Student: The target is a DUF3221 domain-containing protein from Bacillota: MKKRFIFVLLLTVSMVGYVGWSQNSQSTLGKMEGTLLKSTNDVNLIISDQGAIDMNNQTGDENLFNDLKSGDLIQITHDEIAESYPAQTSIYSCELIESGSTEDIPQDTLDSLQEMGWTFDLR

The starting minibinder is: GVYIFPYYDDGILYLLFYFKDKNGQPHVLIFPSSKSPEARRRVRRNKEEILREPAVRAAIRRARAQ

Modelled complex:
């Protein structure tokens, strides 16, 4: 066993970088489409071919996800993606592209996240 | 807290960090012991596959139960 370097610093830097984009810069934001997966604790994931990403709502609209459900196809704008699993990003817009259902959520992804301790609102 | 556990496969030692964020939601970071660009690309390409390995799943279950 090697590499006892400061992993806490790396985790802290990733978290700070994630939160540090609260200034709502729009000039370099990415766009992504994916399937919404809502947790029971008001936390929202987007599931895409890039994997599962935990979305920090920086849109200024605290009700952004109230009318959306797990399985909906959405499009977001986002800043940098921290490469944990699930990954982490801030989002600055979210648009419903197409209403969906829980059948649109990959079962392997659901199983993996639930094993880690995630709980989801699938209704 | 952060729960750290090793995973060895195909000549590469990985360090996995299970932690909960400020909202109480769990995340895992995966670091290869090698700093080479190839090792980093391998983690990025195979992250989900590594997380599905039985030994890694068992370690995550133990970390969750702690």
């Amino acid at each position: 066993m090697k590499k006892r370097f400061i992993f806490v610093l790396l985790l802290t830097v990733s978290m700070v970088g994630y939160v540090g984009w609260s200034q709502n810069s729009q000039s370099t934001l990415g766009k992504m489409e994916g399937t919404l997966l809502k947790s029971t604790n008001d936390v929202n994931l987007i599931i895409s071919d890039q994997g599962a990403i935990d979305m920090n709502n920086q849109t200024g609209d605290e009700n952004l996800f109230n009318d959306l459900k797990s399985g909906d196809l959405i499009q977001i704008t986002h800043d940098e993606i921290a490469e944990s699993y699930p990954a982490q990003t801030s989002i600055y817009s979210c648009e419903l592209i197409e209403s969906g259902s829980t059948e649109d959520i990959p079962q392997d992804t659901l199983d993996s996240l639930q094993e880690m301790g995630w709980t989801f609102d699938l209704r | 807290g952060v729960y750290i556990f090793p995973y060895y496969d195909d000549g590469i030692l990985y360090l996995l960090f299970y932690f909960k964020d400020k909202n109480g939601q769990p995340h895992v970071l995966i670091f290869p012991s090698s700093k080479s660009p190839e090792a980093r690309r391998r983690v990025r390409r195979n992250k989900e596959e590594i997380l599905r390995e039985p030994a890694v799943r068992a370690a995550i279950r133990r970390a969750r139960a702690q």

None of the binders here has been made or tested, so all structures and binding effects are predictions.

The binder's Leu15 has no steady contact with the target. How does a variant with glutamate in place of Leu15 rank against its parent sequence?

Tutor: Far below it in predicted binding, with no reliable placement on the target. A charge on the second strand may disturb the binder's own fold.

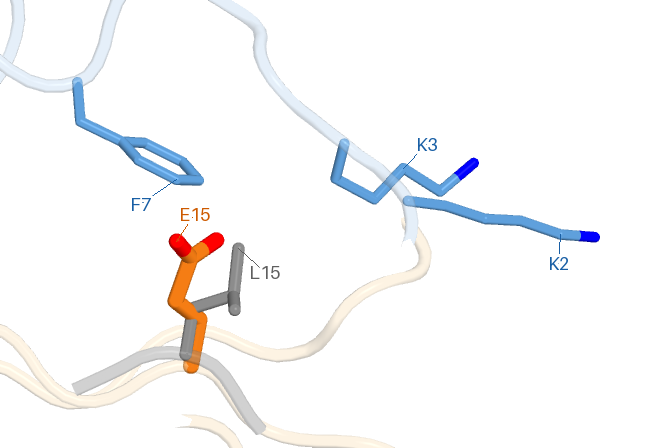
Glutamate (orange) in place of Leu15 (gray), overlaid on the parent pose, with target Lys2, Lys3 and Phe7 in blue. These views use one predicted model apiece and draw its polar contacts as dashes; the text follows the consensus of the predictions, so the two can differ.

Student: Pro26, on the third strand, rests against target Met116, Gly117 and Trp118, with a backbone hydrogen bond to Trp118. Does tyrosine in place of Pro26 do anything to binding?

Tutor: Yes, it greatly weakens predicted binding, and no convincing complex forms. This spot probably suits a compact, rigid residue.

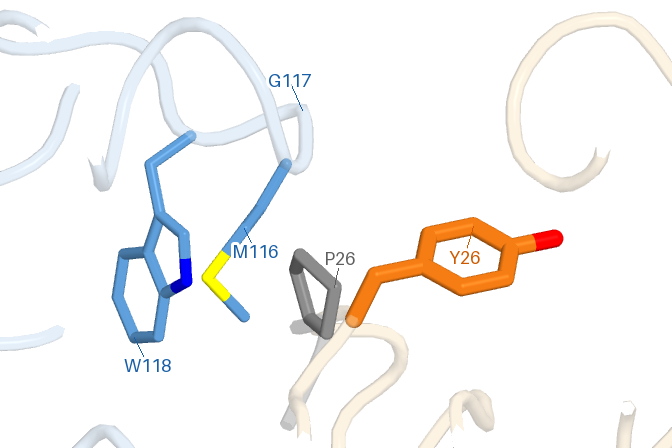
Tyrosine in place of Pro26, overlaid on the parent pose, with target Met116, Gly117 and Trp118.

Student: Leu51, in the first helix, touches target Tyr85. What happens with valine in place of Leu51?

Tutor: Predicted binding improves, and this becomes the parent sequence. Valine still touches Tyr85, while the binder shifts and its Arg52 reaches target Asp108. The shorter side chain may let the helix settle better.

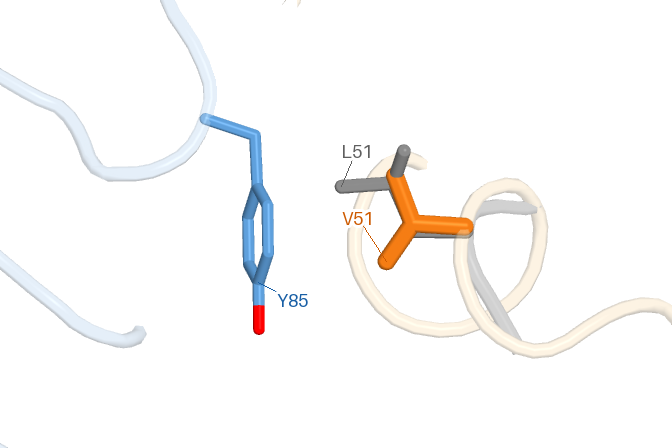
Valine in place of Leu51, shown in the new pose with target Tyr85.

Student: Glu48, in the same helix, leans on target Tyr85 and hydrogen-bonds to it. Where does glutamine in place of Glu48 rank?

Tutor: About level in the predictions, so glutamate stays. Glutamine still lies against Tyr85 and bonds to target Thr109, suggesting that the charge is dispensable here.

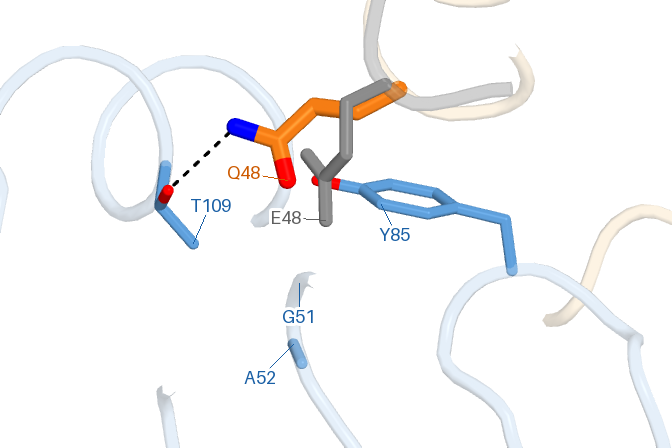
Glutamine in place of Glu48, with target Tyr85 and Thr109.

Student: His27, on the third strand, touches target Asp54, Pro86 and Gln88 and bonds to the Pro86 backbone. Does arginine in place of His27 matter?

Tutor: Yes, it strengthens predicted binding and is carried forward. In a shifted pose, arginine keeps the backbone bond and forms a salt bridge with Asp54, while binder Asp21 no longer sits near that like charge. Both effects plausibly help.

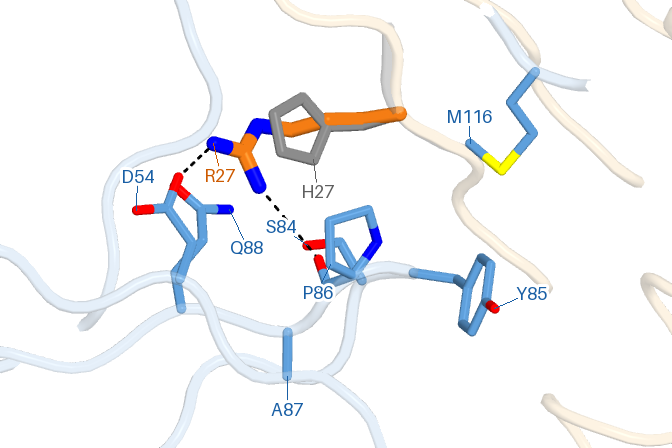
Arginine in place of His27, shown in the new pose with target Asp54, Pro86 and Gln88.

Student: Asp21, on the second strand, now lacks a steady target contact. What happens with asparagine in place of Asp21?

Tutor: Predicted binding gets weaker. Asparagine finds no partner either, the pose moves, and binder Arg64 loses contact with target Met116. Nothing local explains the decline.

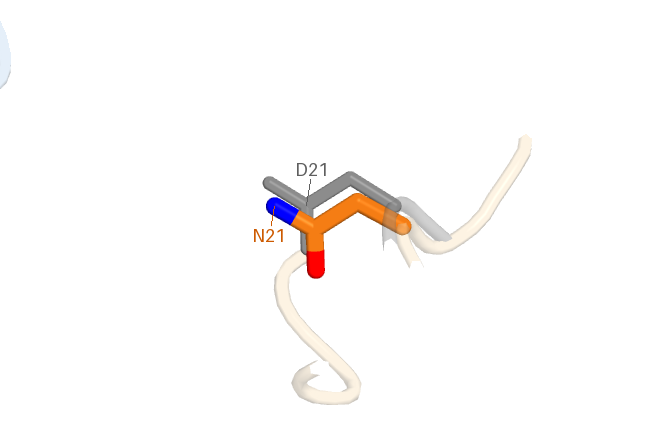
Asparagine in place of Asp21, with no target residue close enough to draw.

Student: Arg52, in the first helix, touches target Asp108. How does serine in place of Arg52 rank?

Tutor: Far below the parent sequence in the predictions, with no dependable bound arrangement. Serine probably lacks the reach and charge to engage that acidic residue.

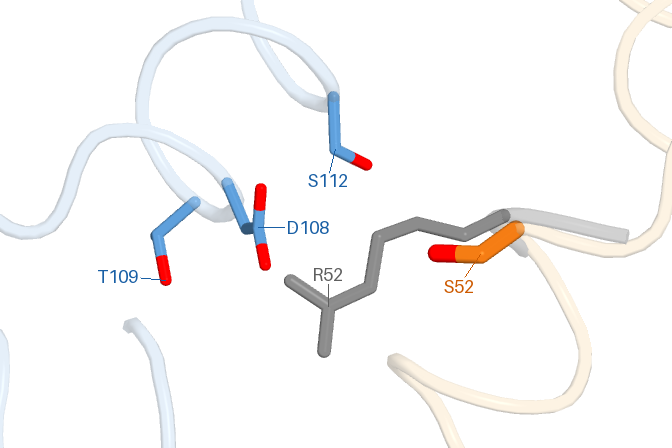
Serine in place of Arg52, overlaid on the parent pose, with target Asp108, Thr109 and Ser112.

Student: Phe5, on the first strand, makes no lasting target contact. Does methionine in place of Phe5 do anything at all?

Tutor: Yes, it weakens predicted binding. Methionine makes no lasting contact either, yet the pose changes. The ring may support the binder's internal packing.

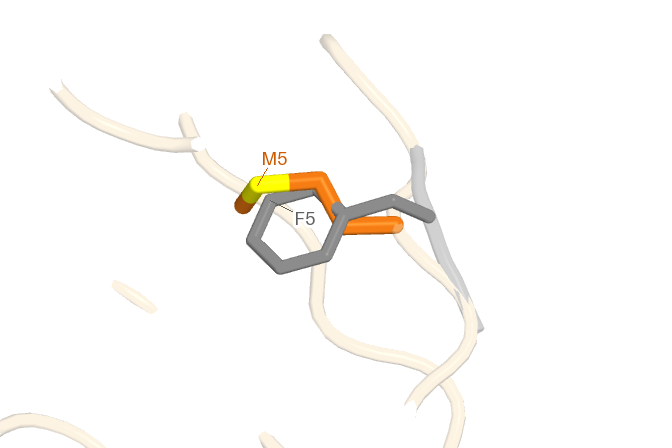
Methionine in place of Phe5, with no target residue close enough to draw.

Student: Asp21 has no steady partner, Arg27 pairs with target Asp54, and Val28 touches target Met116 while bonding backbone to backbone with target Tyr85. What happens with asparagine in place of Asp21, histidine in place of Arg27 and isoleucine in place of Val28?

Tutor: Predicted binding improves, and all three enter the parent sequence. The pose shifts, Asn21 and His27 both hydrogen-bond to Asp54, and His27 touches target Ser84, Pro86, Gln88 and Trp118. Ile28 keeps valine's contacts, while binder Tyr18 gains packing against Met116 and binder Glu48 bonds to target Thr109. No single substitution can take the credit, but since asparagine alone is unfavorable, its effect seems to depend on its neighbors.

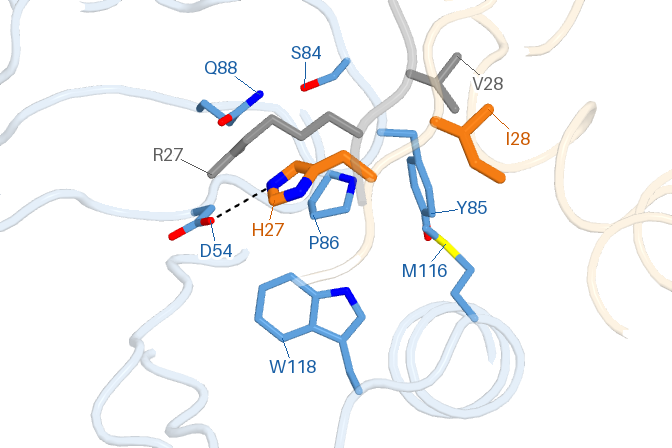
Histidine in place of Arg27 and isoleucine in place of Val28, with target Asp54, Tyr85, Pro86 and Met116.

Student: Val2, Ile4 and Phe17 have no steady target contacts. Where does a variant rank with alanine in place of Val2, valine in place of Ile4 and tryptophan in place of Phe17?

Tutor: Below the parent sequence in predicted binding. None of the new residues engages the target. Binder Arg61 gains a salt bridge to target Glu115 and binder Arg52 leaves target Ser112, but the contacts offer no clear cause.

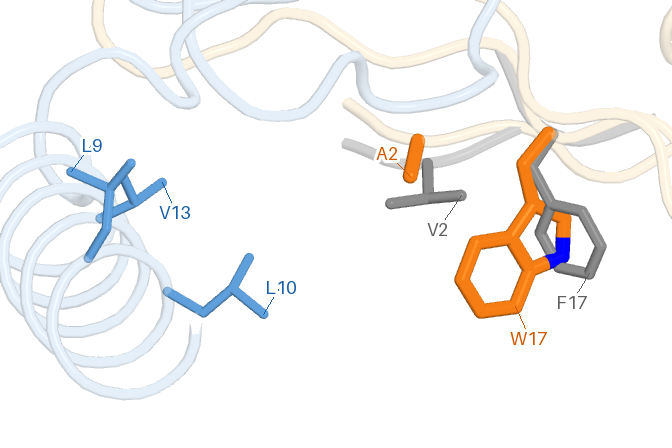
Tryptophan in place of Phe17 and alanine in place of Val2, with target Leu9, Leu10 and Val13.

Student: His27 now bonds to target Asp54 and nestles among Ser84, Pro86, Gln88 and Trp118. Does lysine in place of His27 change anything?

Tutor: Yes, it weakens predicted binding, despite a salt bridge to Asp54 and hydrogen bonds to Gln88 and the Pro86 backbone. Contacts with Ser84 and Trp118 disappear, and the shifted binder loses its Arg52 salt bridge to target Asp108. A positive charge apparently cannot repay those losses.

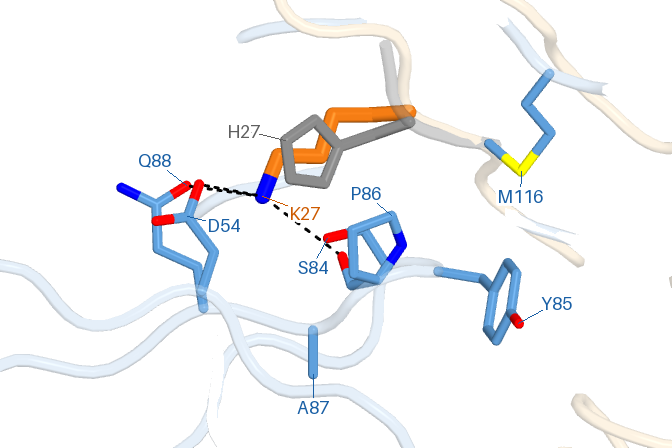
Lysine in place of His27, with target Asp54, Pro86 and Gln88.

Student: Ile28 contacts target Tyr85 and Met116, Glu48 bonds to target Tyr85 and Thr109, and Arg64 bonds to the target backbone at Gln114 and Glu115. What happens with asparagine in place of Ile28, tyrosine in place of Glu48 and serine in place of Arg64?

Tutor: Predicted binding gets much weaker, and no trustworthy pose emerges. Three attachment points change together, so the blame cannot be divided.

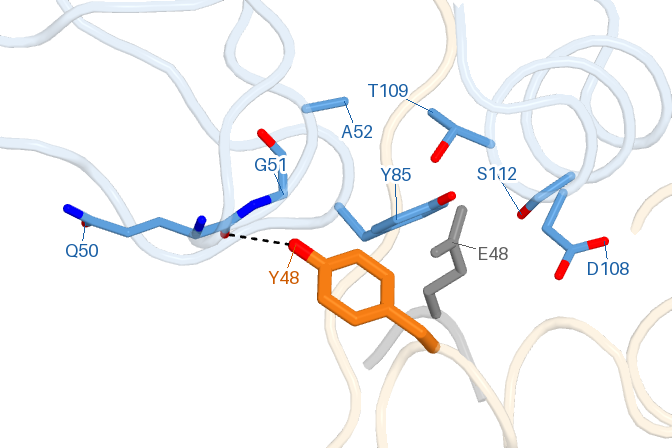
Tyrosine in place of Glu48, with target Tyr85, Asp108 and Thr109.

Student: Tyr18 touches target Met116 and bonds to its backbone. In the second helix, Arg57 forms a salt bridge with target Glu115, and Arg64 holds the backbone there. How do methionine in place of Tyr18, lysine in place of Arg57 and glycine in place of Arg64 rank together?

Tutor: Far below the parent sequence in the predictions. Met18 only grazes Met116, Lys57 touches Glu115 without the salt bridge, and Gly64 has no steady contact. Losing so much polar bonding around one target helix is the likely cause.

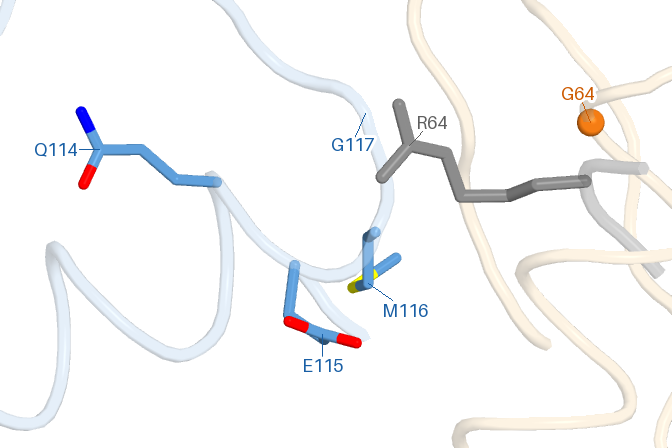
Glycine in place of Arg64, with target Gln114, Glu115, Met116 and Gly117.

Student: His27 bonds to target Asp54, Phe31 has no steady target contact, and Arg64 grips target Gln114 through Gly117. Does combining asparagine in place of His27, aspartate in place of Phe31 and lysine in place of Arg64 affect binding?

Tutor: Yes, it is predicted to weaken it. In a shifted pose, Asn27 merely brushes the target and Asp31 finds no partner. Lys64 bonds to the backbone of target Glu115 but not Gln114. Looser contacts at both 27 and 64 may contribute.

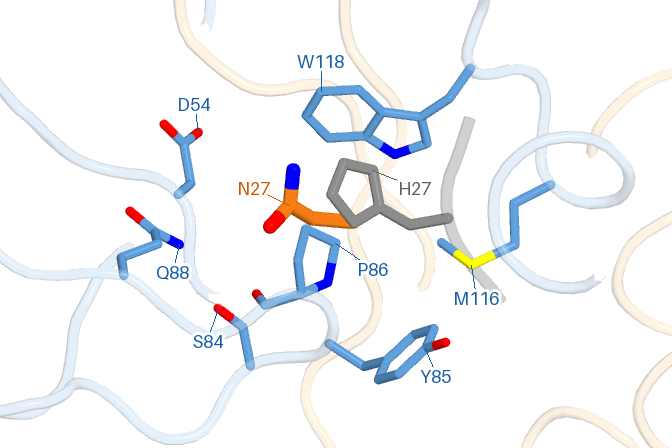
Asparagine in place of His27, with target Asp54, Pro86 and Trp118.

Student: Arg52 now forms a salt bridge with target Asp108 and touches target Ser112. What happens with tyrosine in place of Arg52?

Tutor: Predicted binding gets weaker. Tyrosine keeps only the Ser112 contact, and binder Tyr18 loses its packing against target Met116. Bulk alone seems a poor replacement for the charge pair.

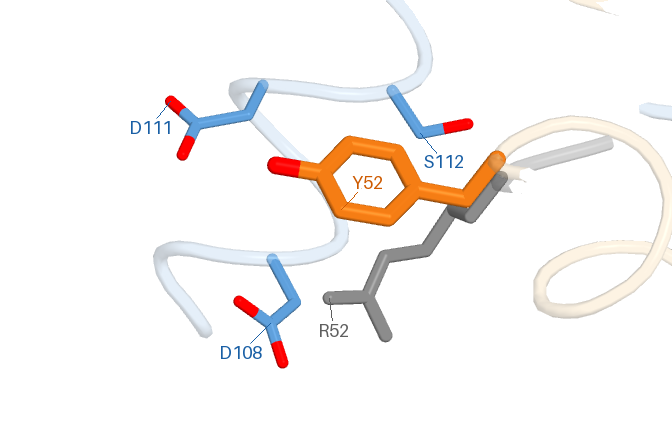
Tyrosine in place of Arg52, with target Asp108, Asp111 and Ser112.

Student: Along the third strand, Gln25 touches target Val43 and Trp118, His27 bonds to target Asp54, and Ile28 meets target Met116. Where does a variant rank with arginine in place of Gln25, phenylalanine in place of His27 and valine in place of Ile28?

Tutor: Below the parent sequence in predicted binding. The pose moves and Arg25 adds a salt bridge to Asp54, but Phe27 packs without a hydrogen bond and Val28 misses Met116. The losses may outweigh the new charge pair.

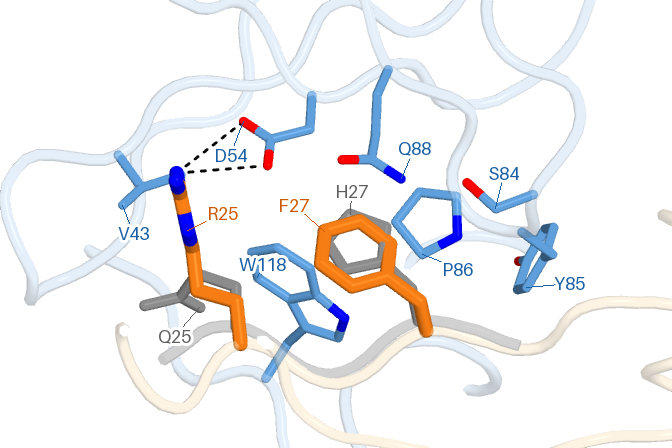
Phenylalanine in place of His27 and arginine in place of Gln25, with target Val43, Asp54 and Trp118.

Student: Asp9 has no steady target contact, Val51 touches target Tyr85, and Ile60 touches target Met116. What happens with glutamate in place of Asp9, leucine in place of Val51 and alanine in place of Ile60?

Tutor: Predicted binding gets much weaker. Glu9 stays unengaged, Leu51 still meets Tyr85, and Ala60 hardly reaches Met116. Binder Glu48 also loses hydrogen bonds to target Tyr85 and Thr109. Leucine may unsettle the first helix while alanine leaves a gap by the second.

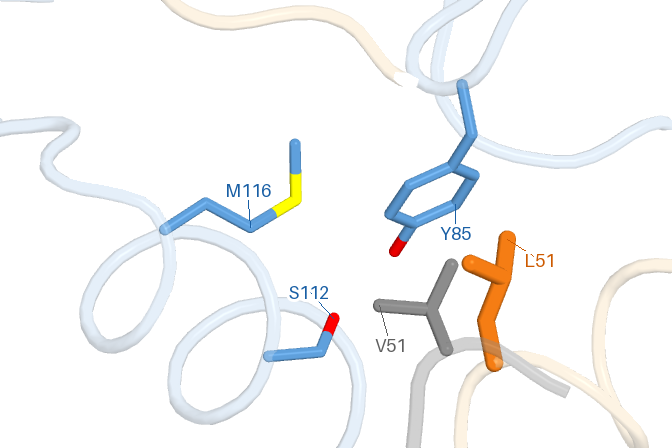
Leucine in place of Val51, with target Tyr85, Ser112 and Met116.

Student: Arg64 bonds to the target backbone at Gln114 and Glu115 and lies against Glu115, Met116 and Gly117. Does phenylalanine in place of Arg64 do anything by itself?

Tutor: Yes, it greatly weakens predicted binding, and the ring makes no steady target contact. Arginine can donate hydrogen bonds to exposed carbonyls at the end of a helix, which probably explains its advantage.

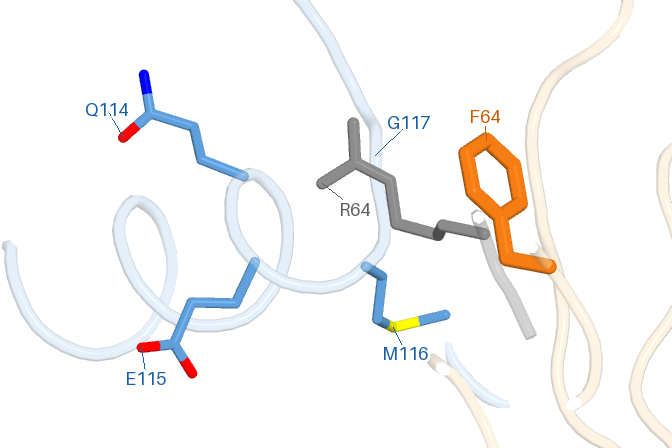
Phenylalanine in place of Arg64, with target Gln114, Glu115, Met116 and Gly117.

Student: Glu48 touches and hydrogen-bonds to target Tyr85 and Thr109. How does tryptophan in place of Glu48 rank?

Tutor: Far below the parent sequence in predicted binding. Tryptophan touches both but bonds to neither, and binder Tyr18, Arg52 and Arg64 each lose some packing. Given the earlier tolerance of glutamine, this site seems to prefer a slim polar side chain.

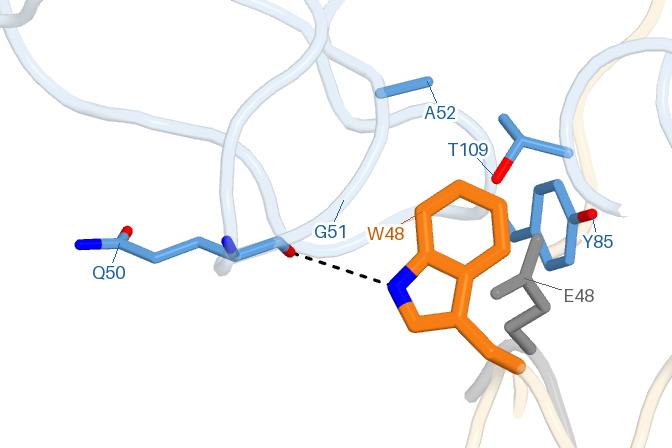
Tryptophan in place of Glu48, shown in the new pose with target Tyr85 and Thr109.

Student: Which variant is best overall?

Tutor: The one with asparagine in place of Asp21, isoleucine in place of Val28 and valine in place of Leu51, with histidine at 27 as in the start. It has a confidently modelled interface and is predicted to bind far better than the starting design: GVYIFPYYDDGILYLLFYFKNKNGQPHILIFPSSKSPEARRRVRRNKEEIVREPAVRAAIRRARAQ

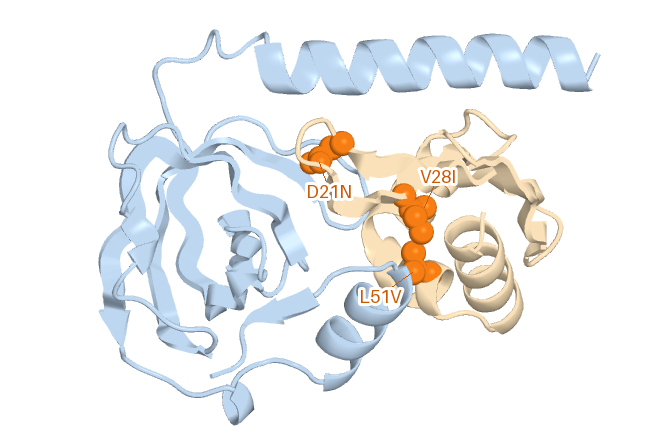
The final complex, with the target pale blue, the binder pale orange and the side chains that differ from the start as orange spheres.

Student: So what does this target want from a binder?

Tutor: The predictions favor a strand that pairs with the backbone of target Tyr85. It carries compact Pro26 against target Trp118, hydrophobic Ile28 against target Met116, and a residue at 27 that both packs and bonds to target Asp54. Arginine does well there alongside binder Asp21 and Val28, but the best combination uses histidine with Asn21 and Ile28.

In the binder's first helix, they favor a slim hydrogen-bonding residue at 48, small hydrophobic Val51 against target Tyr85, and Arg52 opposite target Asp108. Binder Tyr18 and Ile60 flank target Met116, binder Arg57 pairs with target Glu115, and binder Arg64 holds the neighboring backbone, though of these four only Arg64 is varied alone.

They disfavor aromatic replacements at binder positions 26, 48, 52 and 64, a short side chain at 52, and salt bridges gained at the cost of packing. They also favor keeping the binder's hydrophobic Phe5 and Leu15, which make no steady target contact but may support the fold behind the interface.